Minibinder replacements against a phage tail protein

The target was a phage tail protein, or possibly one domain of it: MSKLSALQGKSKTYNIGGIDLELKPLTVEEMELFSIDTDASAAEQMESSKKLIAKVLKNSVPDATDEEISSVSLEHLAPLMEAIMELHKMSEGDNKMQKVKDVIAARTTQEKSN

The starting binder had this sequence: SAERLRKIREEQERIKEEIRRERREEIERARAALGPGAEEAVRKIKAKFSLLLRSSFIHYQAALAAEKKREEKEKEEEEENN

Structure prediction before any mutation:
């Protein structure tokens, strides 16, 4: 078990909605199962995104029920997705990727500006 | 209001196009660098950008919901003042 966990990348703990969650990264195969075209409908994109988050949560919190996972509010899905991206090191070593990630995150943290 | 909602939707379209462009460029670089051996790197690139796309969609939906909630609060305050 310990040898294989080194190949799967390291888990990390994130505070989401006041709860500390230890999250395990997905494999490339798992991420590919949830791939979807940018041209998919909004409903299909949301469903695929929820399925990916649910897979991470099921792997990371194995005693969570499907009902608990499916009831996670949209307010918490955004910071969960940010944690999942950080866990998979999506922005390391690539300034263009980090800029896109920062633009995405800023959409949900708009403080007024003047 | 409708203007702010429209800007949120337009920003999402800009982000999707930027993701498509960056993905294409990164795949092209991988194939140029690795030639016939690039397919594993391409799979990883596609998985990476698919995750980024999902994040953009979740944040887009959260931004829409927050704006609609703000509009509802503003209407309630105006009705109480009238």
């Amino acid at each position: 078990m310990s040898k294989l966990s080194a190949l799967q990348g390291k888990s990390k703990t994130y505070n989401i909605g006041g709860i500390d969650l230890e999250l395990k990264p997905l494999t490339v195969e798992e991420m590919e199962l949830f791939s979807i075209d940018t041209d998919a409908s909004a409903a299909e994109q949301m469903e695929s995104s929820k399925k990916l988050i649910a897979k991470v949560l099921k792997n990371s919190v194995p005693d969570a029920t499907d009902e608990e996972i499916s009831s996670v509010s949209l307010e918490h899905l955004a910071p969960l997705m940010e944690a999942i991206m950080e866990l998979h090191k999506m922005s390391e070593g690539d300034n263009k990727m980090q800029k896109v990630k920062d633009v995405i995150a800023a959409r949900t943290t708009q403080e007024k500006s003047n | 209001s409708a203007e702010r909602l429209r800007k949120i939707r337009e920003e999402q379209e800009r982000i999707k196009e930027e993701i498509r462009r960056e993905r294409r460029e990164e795949i092209e670089r991988a194939r140029a660098a690795l030639g016939p051996g690039a397919e594993e790197a391409v799979r990883k690139i596609k998985a990476k950008f698919s995750l980024l796309l999902r994040s953009s969609f979740i944040h887009y939906q959260a931004a829409l919901a927050a704006e609609k909630k703000r509009e509802e609060k503003e209407k309630e305050e105006e009705e109480e003042n009238n």

Nothing here was measured, and every structure and effect on binding is a computed prediction.

The first mutant changed binder arginine 54 to histidine and isoleucine 58 to proline, and predicted binding was about the same. His54 kept the arginine's hydrogen bond to the backbone of target Phe34 and added packing against Ile36 and Met81. Pro58 still touched target Leu77 and Ala78 but lost Ser49. Proline usually strains a helix, so a gain may have masked a loss. The starting design remained the current lead.

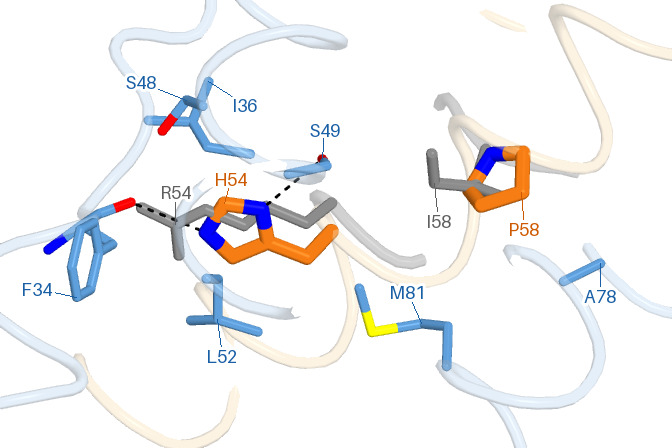
Arginine 54 to histidine and isoleucine 58 to proline near target Phe34, Ser49 and Ala78, with old side chains gray, new ones orange and target residues blue. Throughout, dashed lines are the polar contacts of just the one model drawn; the text goes by what most predictions agree on, which may be fewer bonds.

Changing phenylalanine 57 to asparagine left predicted binding essentially unchanged. The ring, on the binder's second helix, had rested against target Ala42, Gln45 and Met46. Asparagine gave up Met46 but hydrogen-bonded to the Ala42 backbone, perhaps an even trade in this setting. It was not kept.

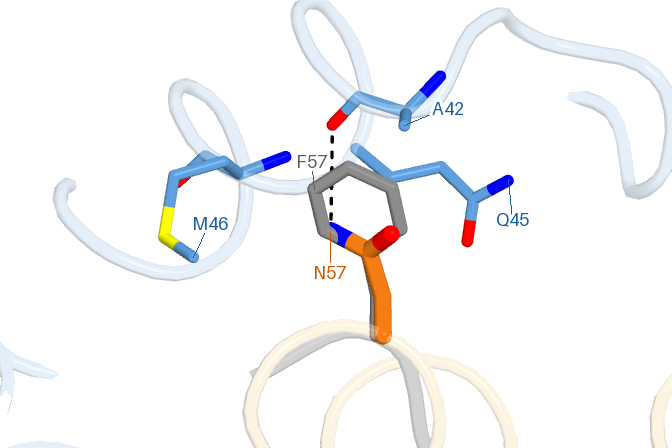
Phenylalanine 57 to asparagine, with target Ala42, Gln45 and Met46.

Lysine 48 to serine, together with leucine 51 to tyrosine, made predicted binding much weaker. Lys48 had lain against target Met90 and Met97, and Leu51 among Met31, Leu52, Ile84, His88 and Met90. The mutant could not be placed reliably on the target. Tyrosine may have crowded this largely hydrophobic pocket, or serine may have left the methionines uncovered, and the pair was dropped.

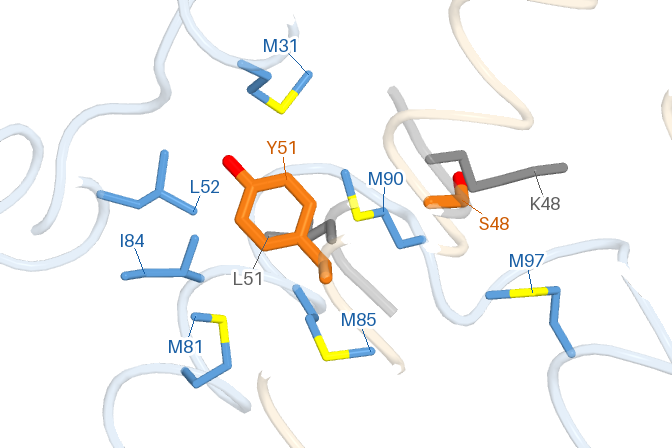
Lysine 48 to serine and leucine 51 to tyrosine, with target Met31, Ile84, Met90 and Met97.

With alanine 62 changed to arginine, predicted binding hardly moved. The alanine had only grazed target Leu74, Ala78 and Thr108. Arginine packed against Leu74 and Ala78, but its charge found no partner, and binder His59 lost its own contact with Ala78. Alanine stayed.

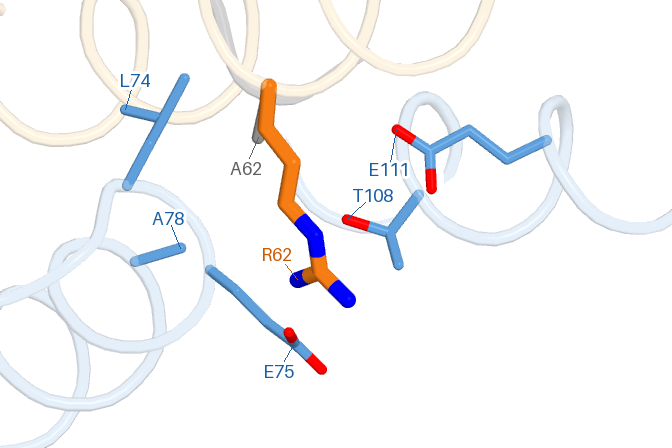
Alanine 62 to arginine, with target Leu74, Glu75, Ala78 and Thr108.

Replacing tyrosine 60 with glutamate gave stronger predicted binding. Both side chains packed against target Arg107. No salt bridge appeared, but a negative charge beside that arginine was plausibly favorable. Farther away, binder Arg29 no longer sat close to the like charge of target Lys96. This mutant became the current lead.

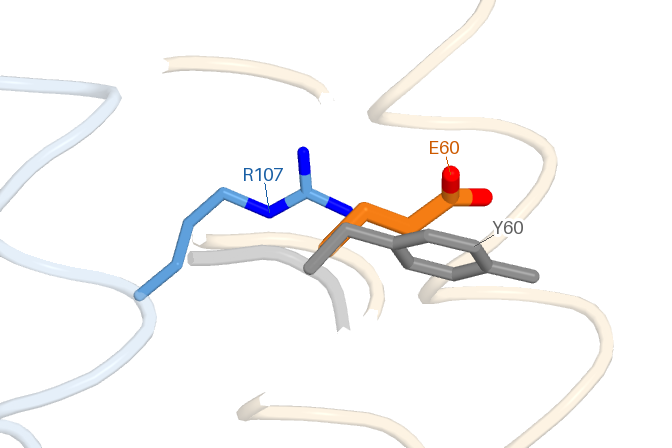
Tyrosine 60 to glutamate, with target Arg107.

Glutamine 61 to tryptophan weakened predicted binding sharply. The indole touched the same target residues as the glutamine, Met46 and Leu74, so the local contacts did not explain the loss. The site may favor glutamine's slim shape or polar tip, and Gln61 was retained.

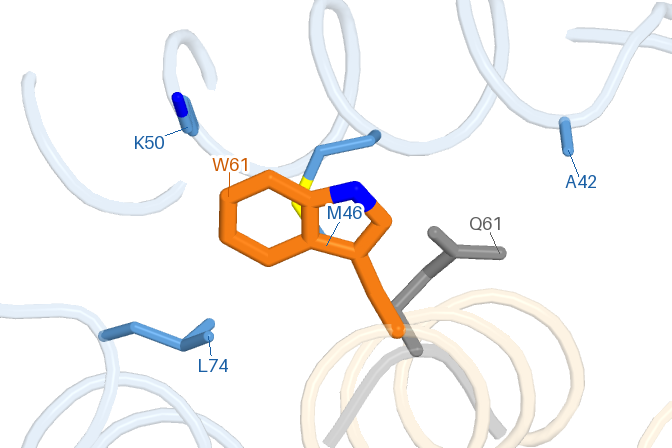
Glutamine 61 to tryptophan, with target Met46 and Leu74.

The next mutant combined glutamate 18 to valine with phenylalanine 57 to arginine, and its predicted binding was weaker. Position 18, on the first helix, merely brushed target Val100 in either form. Arg57 kept the ring's neighbors and added a hydrogen bond to target Gln45. A flexible, charged chain may have covered this patch less well, though the valine could also have contributed. Neither was adopted.

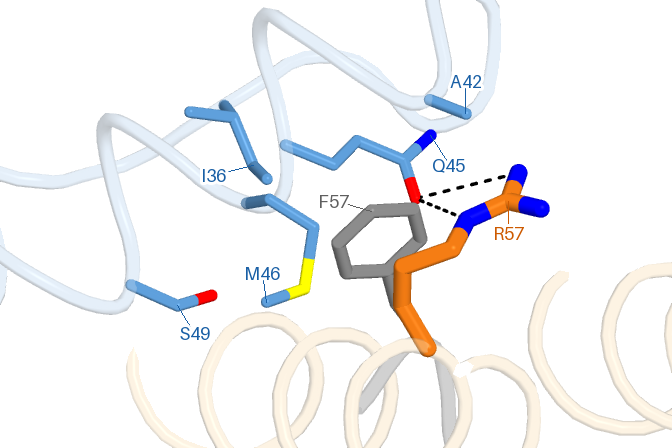
Phenylalanine 57 to arginine, with target Ala42, Gln45 and Met46.

Predicted binding also fell when serine 56 to alanine was paired with phenylalanine 57 to asparagine. Ala56 touched target Ile104 just as the serine had. Asn57 this time hydrogen-bonded to target Gln45 and lost all of the ring's packing. That looked the likelier cause, although the two replacements were not separated on this lead, which stood.

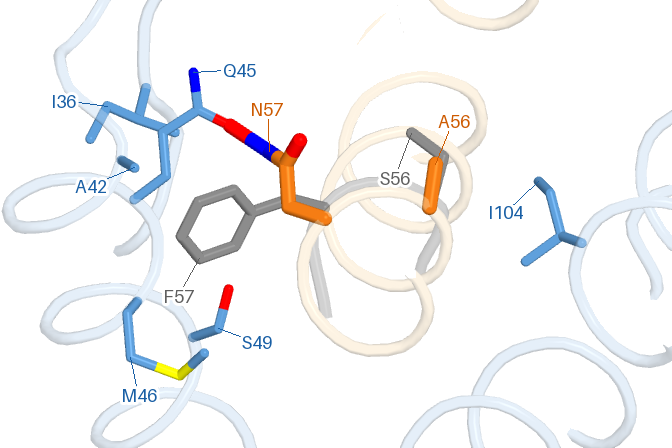
Serine 56 to alanine and phenylalanine 57 to asparagine, with target Gln45, Met46 and Ile104.

Alanine 62 to leucine strengthened predicted binding. Where alanine had scarcely reached the target, leucine packed against Leu74, Glu75 and Thr108. Since arginine had brought no gain here, a compact hydrophobic group probably mattered more than length. Binder Ala47 and Leu51 also shifted from target Met31 to Phe34. The mutant, carrying Glu60 and Leu62, became the current lead.

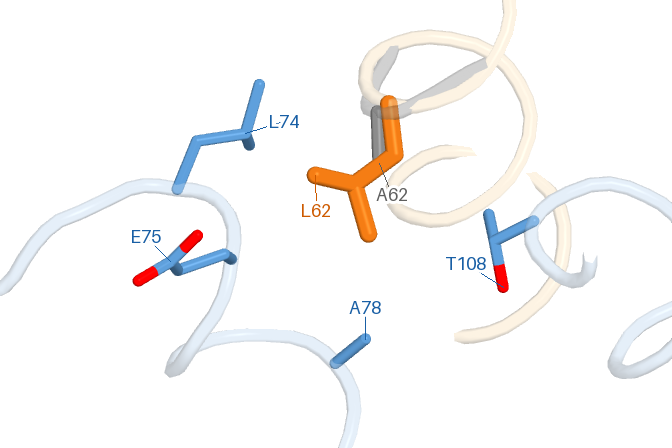
Alanine 62 to leucine, with target Leu74, Glu75 and Thr108.

When leucine 53 was changed to valine, predicted binding was weaker. Leucine had spanned Ile36 and Thr38 in a target loop, whereas valine reached only Thr38, and nearby binder contacts with Phe34 disappeared. The shorter side chain probably lacked the reach for this loop, and it was discarded.

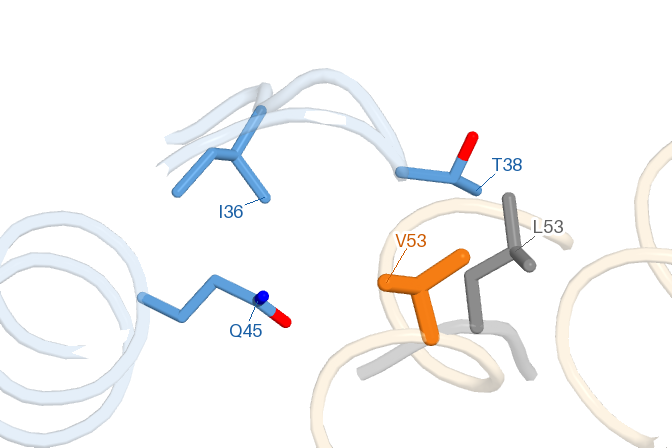
Leucine 53 to valine, with target Ile36 and Thr38.

Alanine 65 to leucine made no real difference to predicted binding. It turned a glancing contact with target Leu74 into proper packing, but binder Gln61 and Leu62 already touched that residue, so there may have been little left to gain. The lead was unchanged.

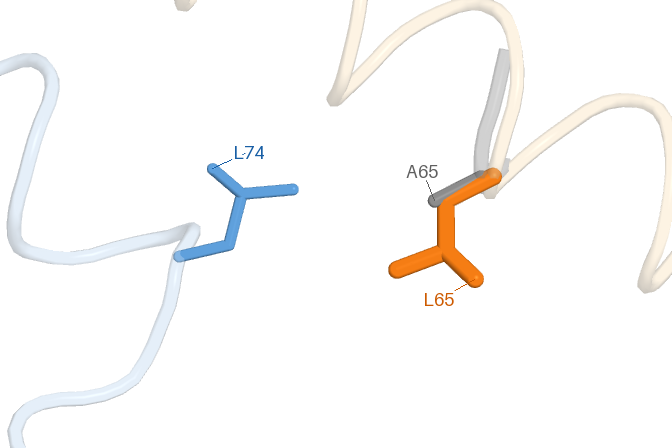
Alanine 65 to leucine, with target Leu74.

Swapping arginine 20 for lysine, on the first helix, left predicted binding about level. Lysine preserved the positive charge and the hydrogen bond to target Thr38, and added some packing there. The two seemed interchangeable, and arginine stayed.

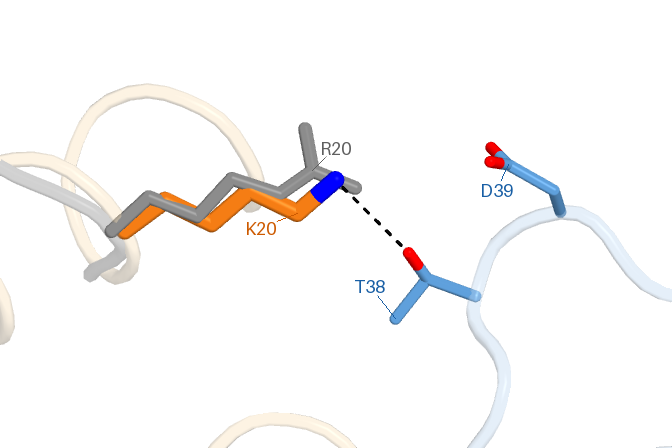
Arginine 20 to lysine, with target Thr38 and Asp39.

For glutamine 61 to leucine, predicted binding was far weaker. Like tryptophan, leucine kept the contacts with target Met46 and Leu74, while binder Lys48 lost target Met97. Two hydrophobic residues of different sizes had now fared badly, suggesting that glutamine's polarity or unbranched shape mattered, though no hydrogen bond showed why. The replacement was rejected.

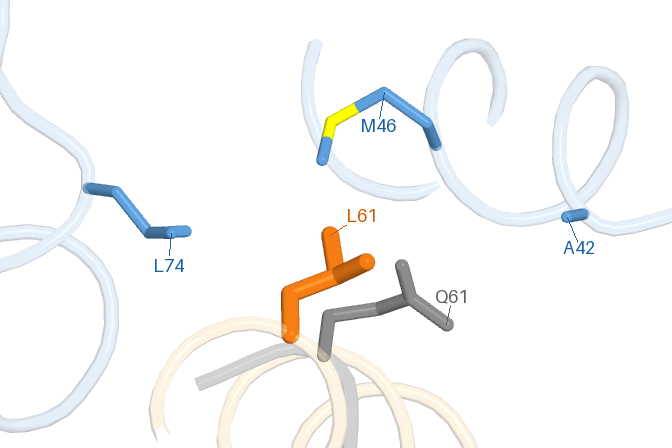
Glutamine 61 to leucine, with target Met46 and Leu74.

Leucine 53 to glutamine and arginine 54 to valine together produced stronger predicted binding. Gln53 retained target Ile36 and Thr38, with the reach that valine had lacked there. Arg54 had hydrogen-bonded to target Ser48, Ser49 and the backbone around Phe34. Val54 gave up these bonds and simply packed against target Ile36, Ser49, Leu52 and Met81. Removing a charge from such hydrophobic company may have helped, but neither replacement was tried alone. Binder Arg43 also regained a salt bridge with target Glu32. Both replacements passed into the current lead.

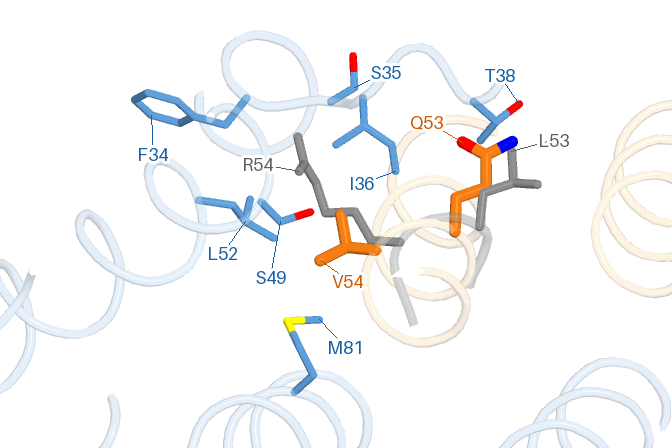
Leucine 53 to glutamine and arginine 54 to valine, with target Ile36, Thr38, Leu52 and Met81.

Phenylalanine 57 to asparagine, made alone on this lead, left predicted binding much weaker. A hydrogen bond to target Gln45 replaced the ring's packing on Ala42, Gln45 and Met46, and binder Lys16 and Arg20 lost their hydrogen bonds to target Thr38. The starting design had tolerated the same replacement, so the ring's value apparently depended on its surroundings, perhaps including the loss of Arg54's hydrogen bonds. Phe57 was kept.

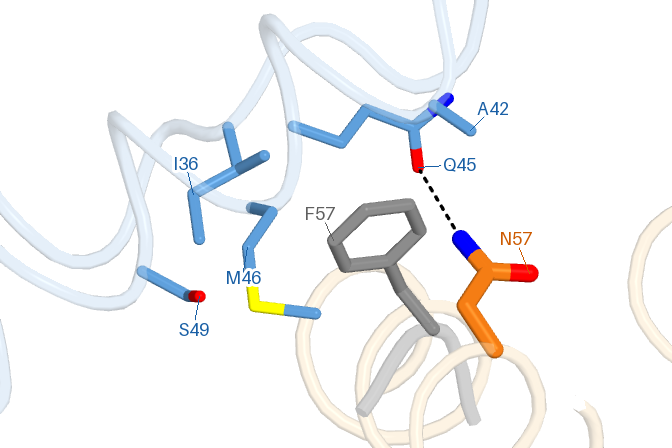
Phenylalanine 57 to asparagine, with target Ala42, Gln45 and Met46.

Trimming isoleucine 58 to valine caused a large drop in predicted binding. Isoleucine had touched target Met46, Ser49, Leu74, Leu77 and Ala78, and valine held only Leu77 and Ala78, probably leaving the pocket underfilled. Proline had been tolerated with similarly reduced contacts, but alongside His54 and in a design where Ile58 reached less of the target. The lead kept isoleucine.

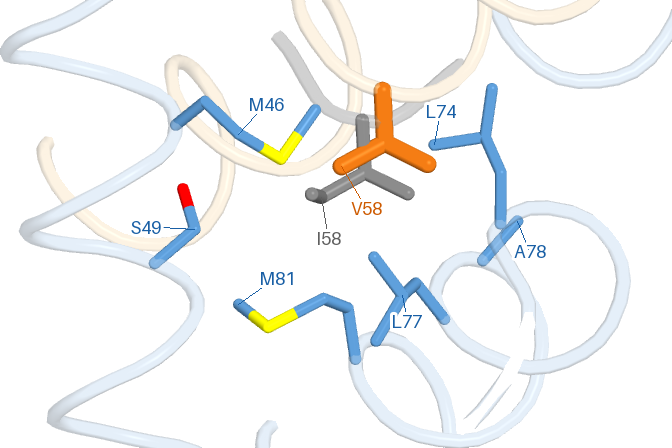
Isoleucine 58 to valine, with target Met46, Ser49, Leu74, Leu77 and Ala78.

Combining serine 55 to tyrosine with isoleucine 58 to valine gave weaker predicted binding. Val58 lost the same contacts as before. Tyr55 kept the serine's target neighbors, Met81 and Met85, extended to Lys101 and Ile104, and hydrogen-bonded to Glu82, which lost its bond to binder His59. The drop was smaller than with valine alone, so tyrosine seemed to compensate in part, but the pair was not carried forward.

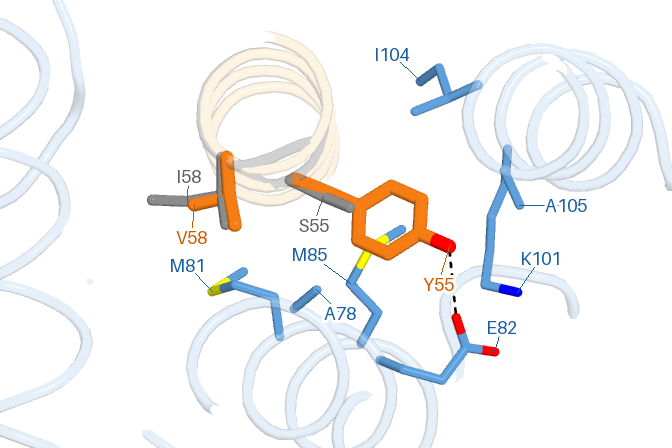
Serine 55 to tyrosine and isoleucine 58 to valine, with target Met81, Glu82, Met85 and Ile104.

With phenylalanine 57 to asparagine and glutamate 67 to alanine, predicted binding was far weaker. Glu67 had made no lasting contact, and Ala67 only skimmed target Glu111. Asn57 again traded the ring's packing for a hydrogen bond to target Gln45. The result resembled that of asparagine alone on this lead, so the missing ring probably accounted for it.

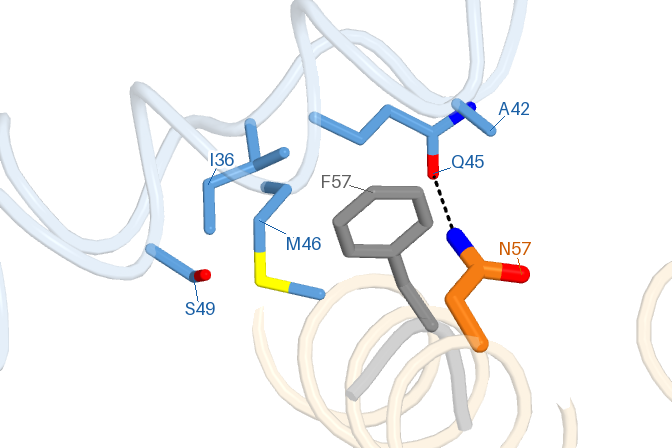
Phenylalanine 57 to asparagine, with target Ala42, Gln45 and Met46.

The best design carried Gln53, Val54, Glu60 and Leu62. It had a confidently modelled interface and much stronger predicted binding than the starting binder, and its sequence was: SAERLRKIREEQERIKEEIRRERREEIERARAALGPGAEEAVRKIKAKFSLLQVSSFIHEQLALAAEKKREEKEKEEEEENN

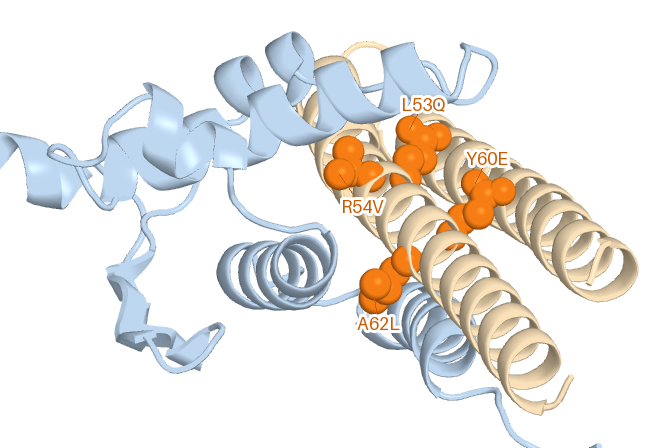
The final complex, with the target pale blue, the binder pale orange and side chains that differ from the start as orange spheres.

For this target, the predictions favor a largely hydrophobic face on the binder's second helix. That means Phe57 against target Ala42 and Met46, Ile58 filling the pocket by target Leu77, and Leu62 over target Leu74 and Thr108. Binder Lys48 and Leu51, facing the target's methionine-rich patch, are best left in place, although they were only changed together. Position 53 appears to need enough length to reach target Ile36, with glutamine there and valine at 54 favored as a pair. The preferred polar residues are glutamate at 60, beside target Arg107, and glutamine at 61, while positions 20 and 65 allowed some freedom. The predictions argue against valine at 53 or 58, leucine or tryptophan at 61, and, in the improved designs, exchanging the ring at 57 for a polar side chain, even one that gains a hydrogen bond.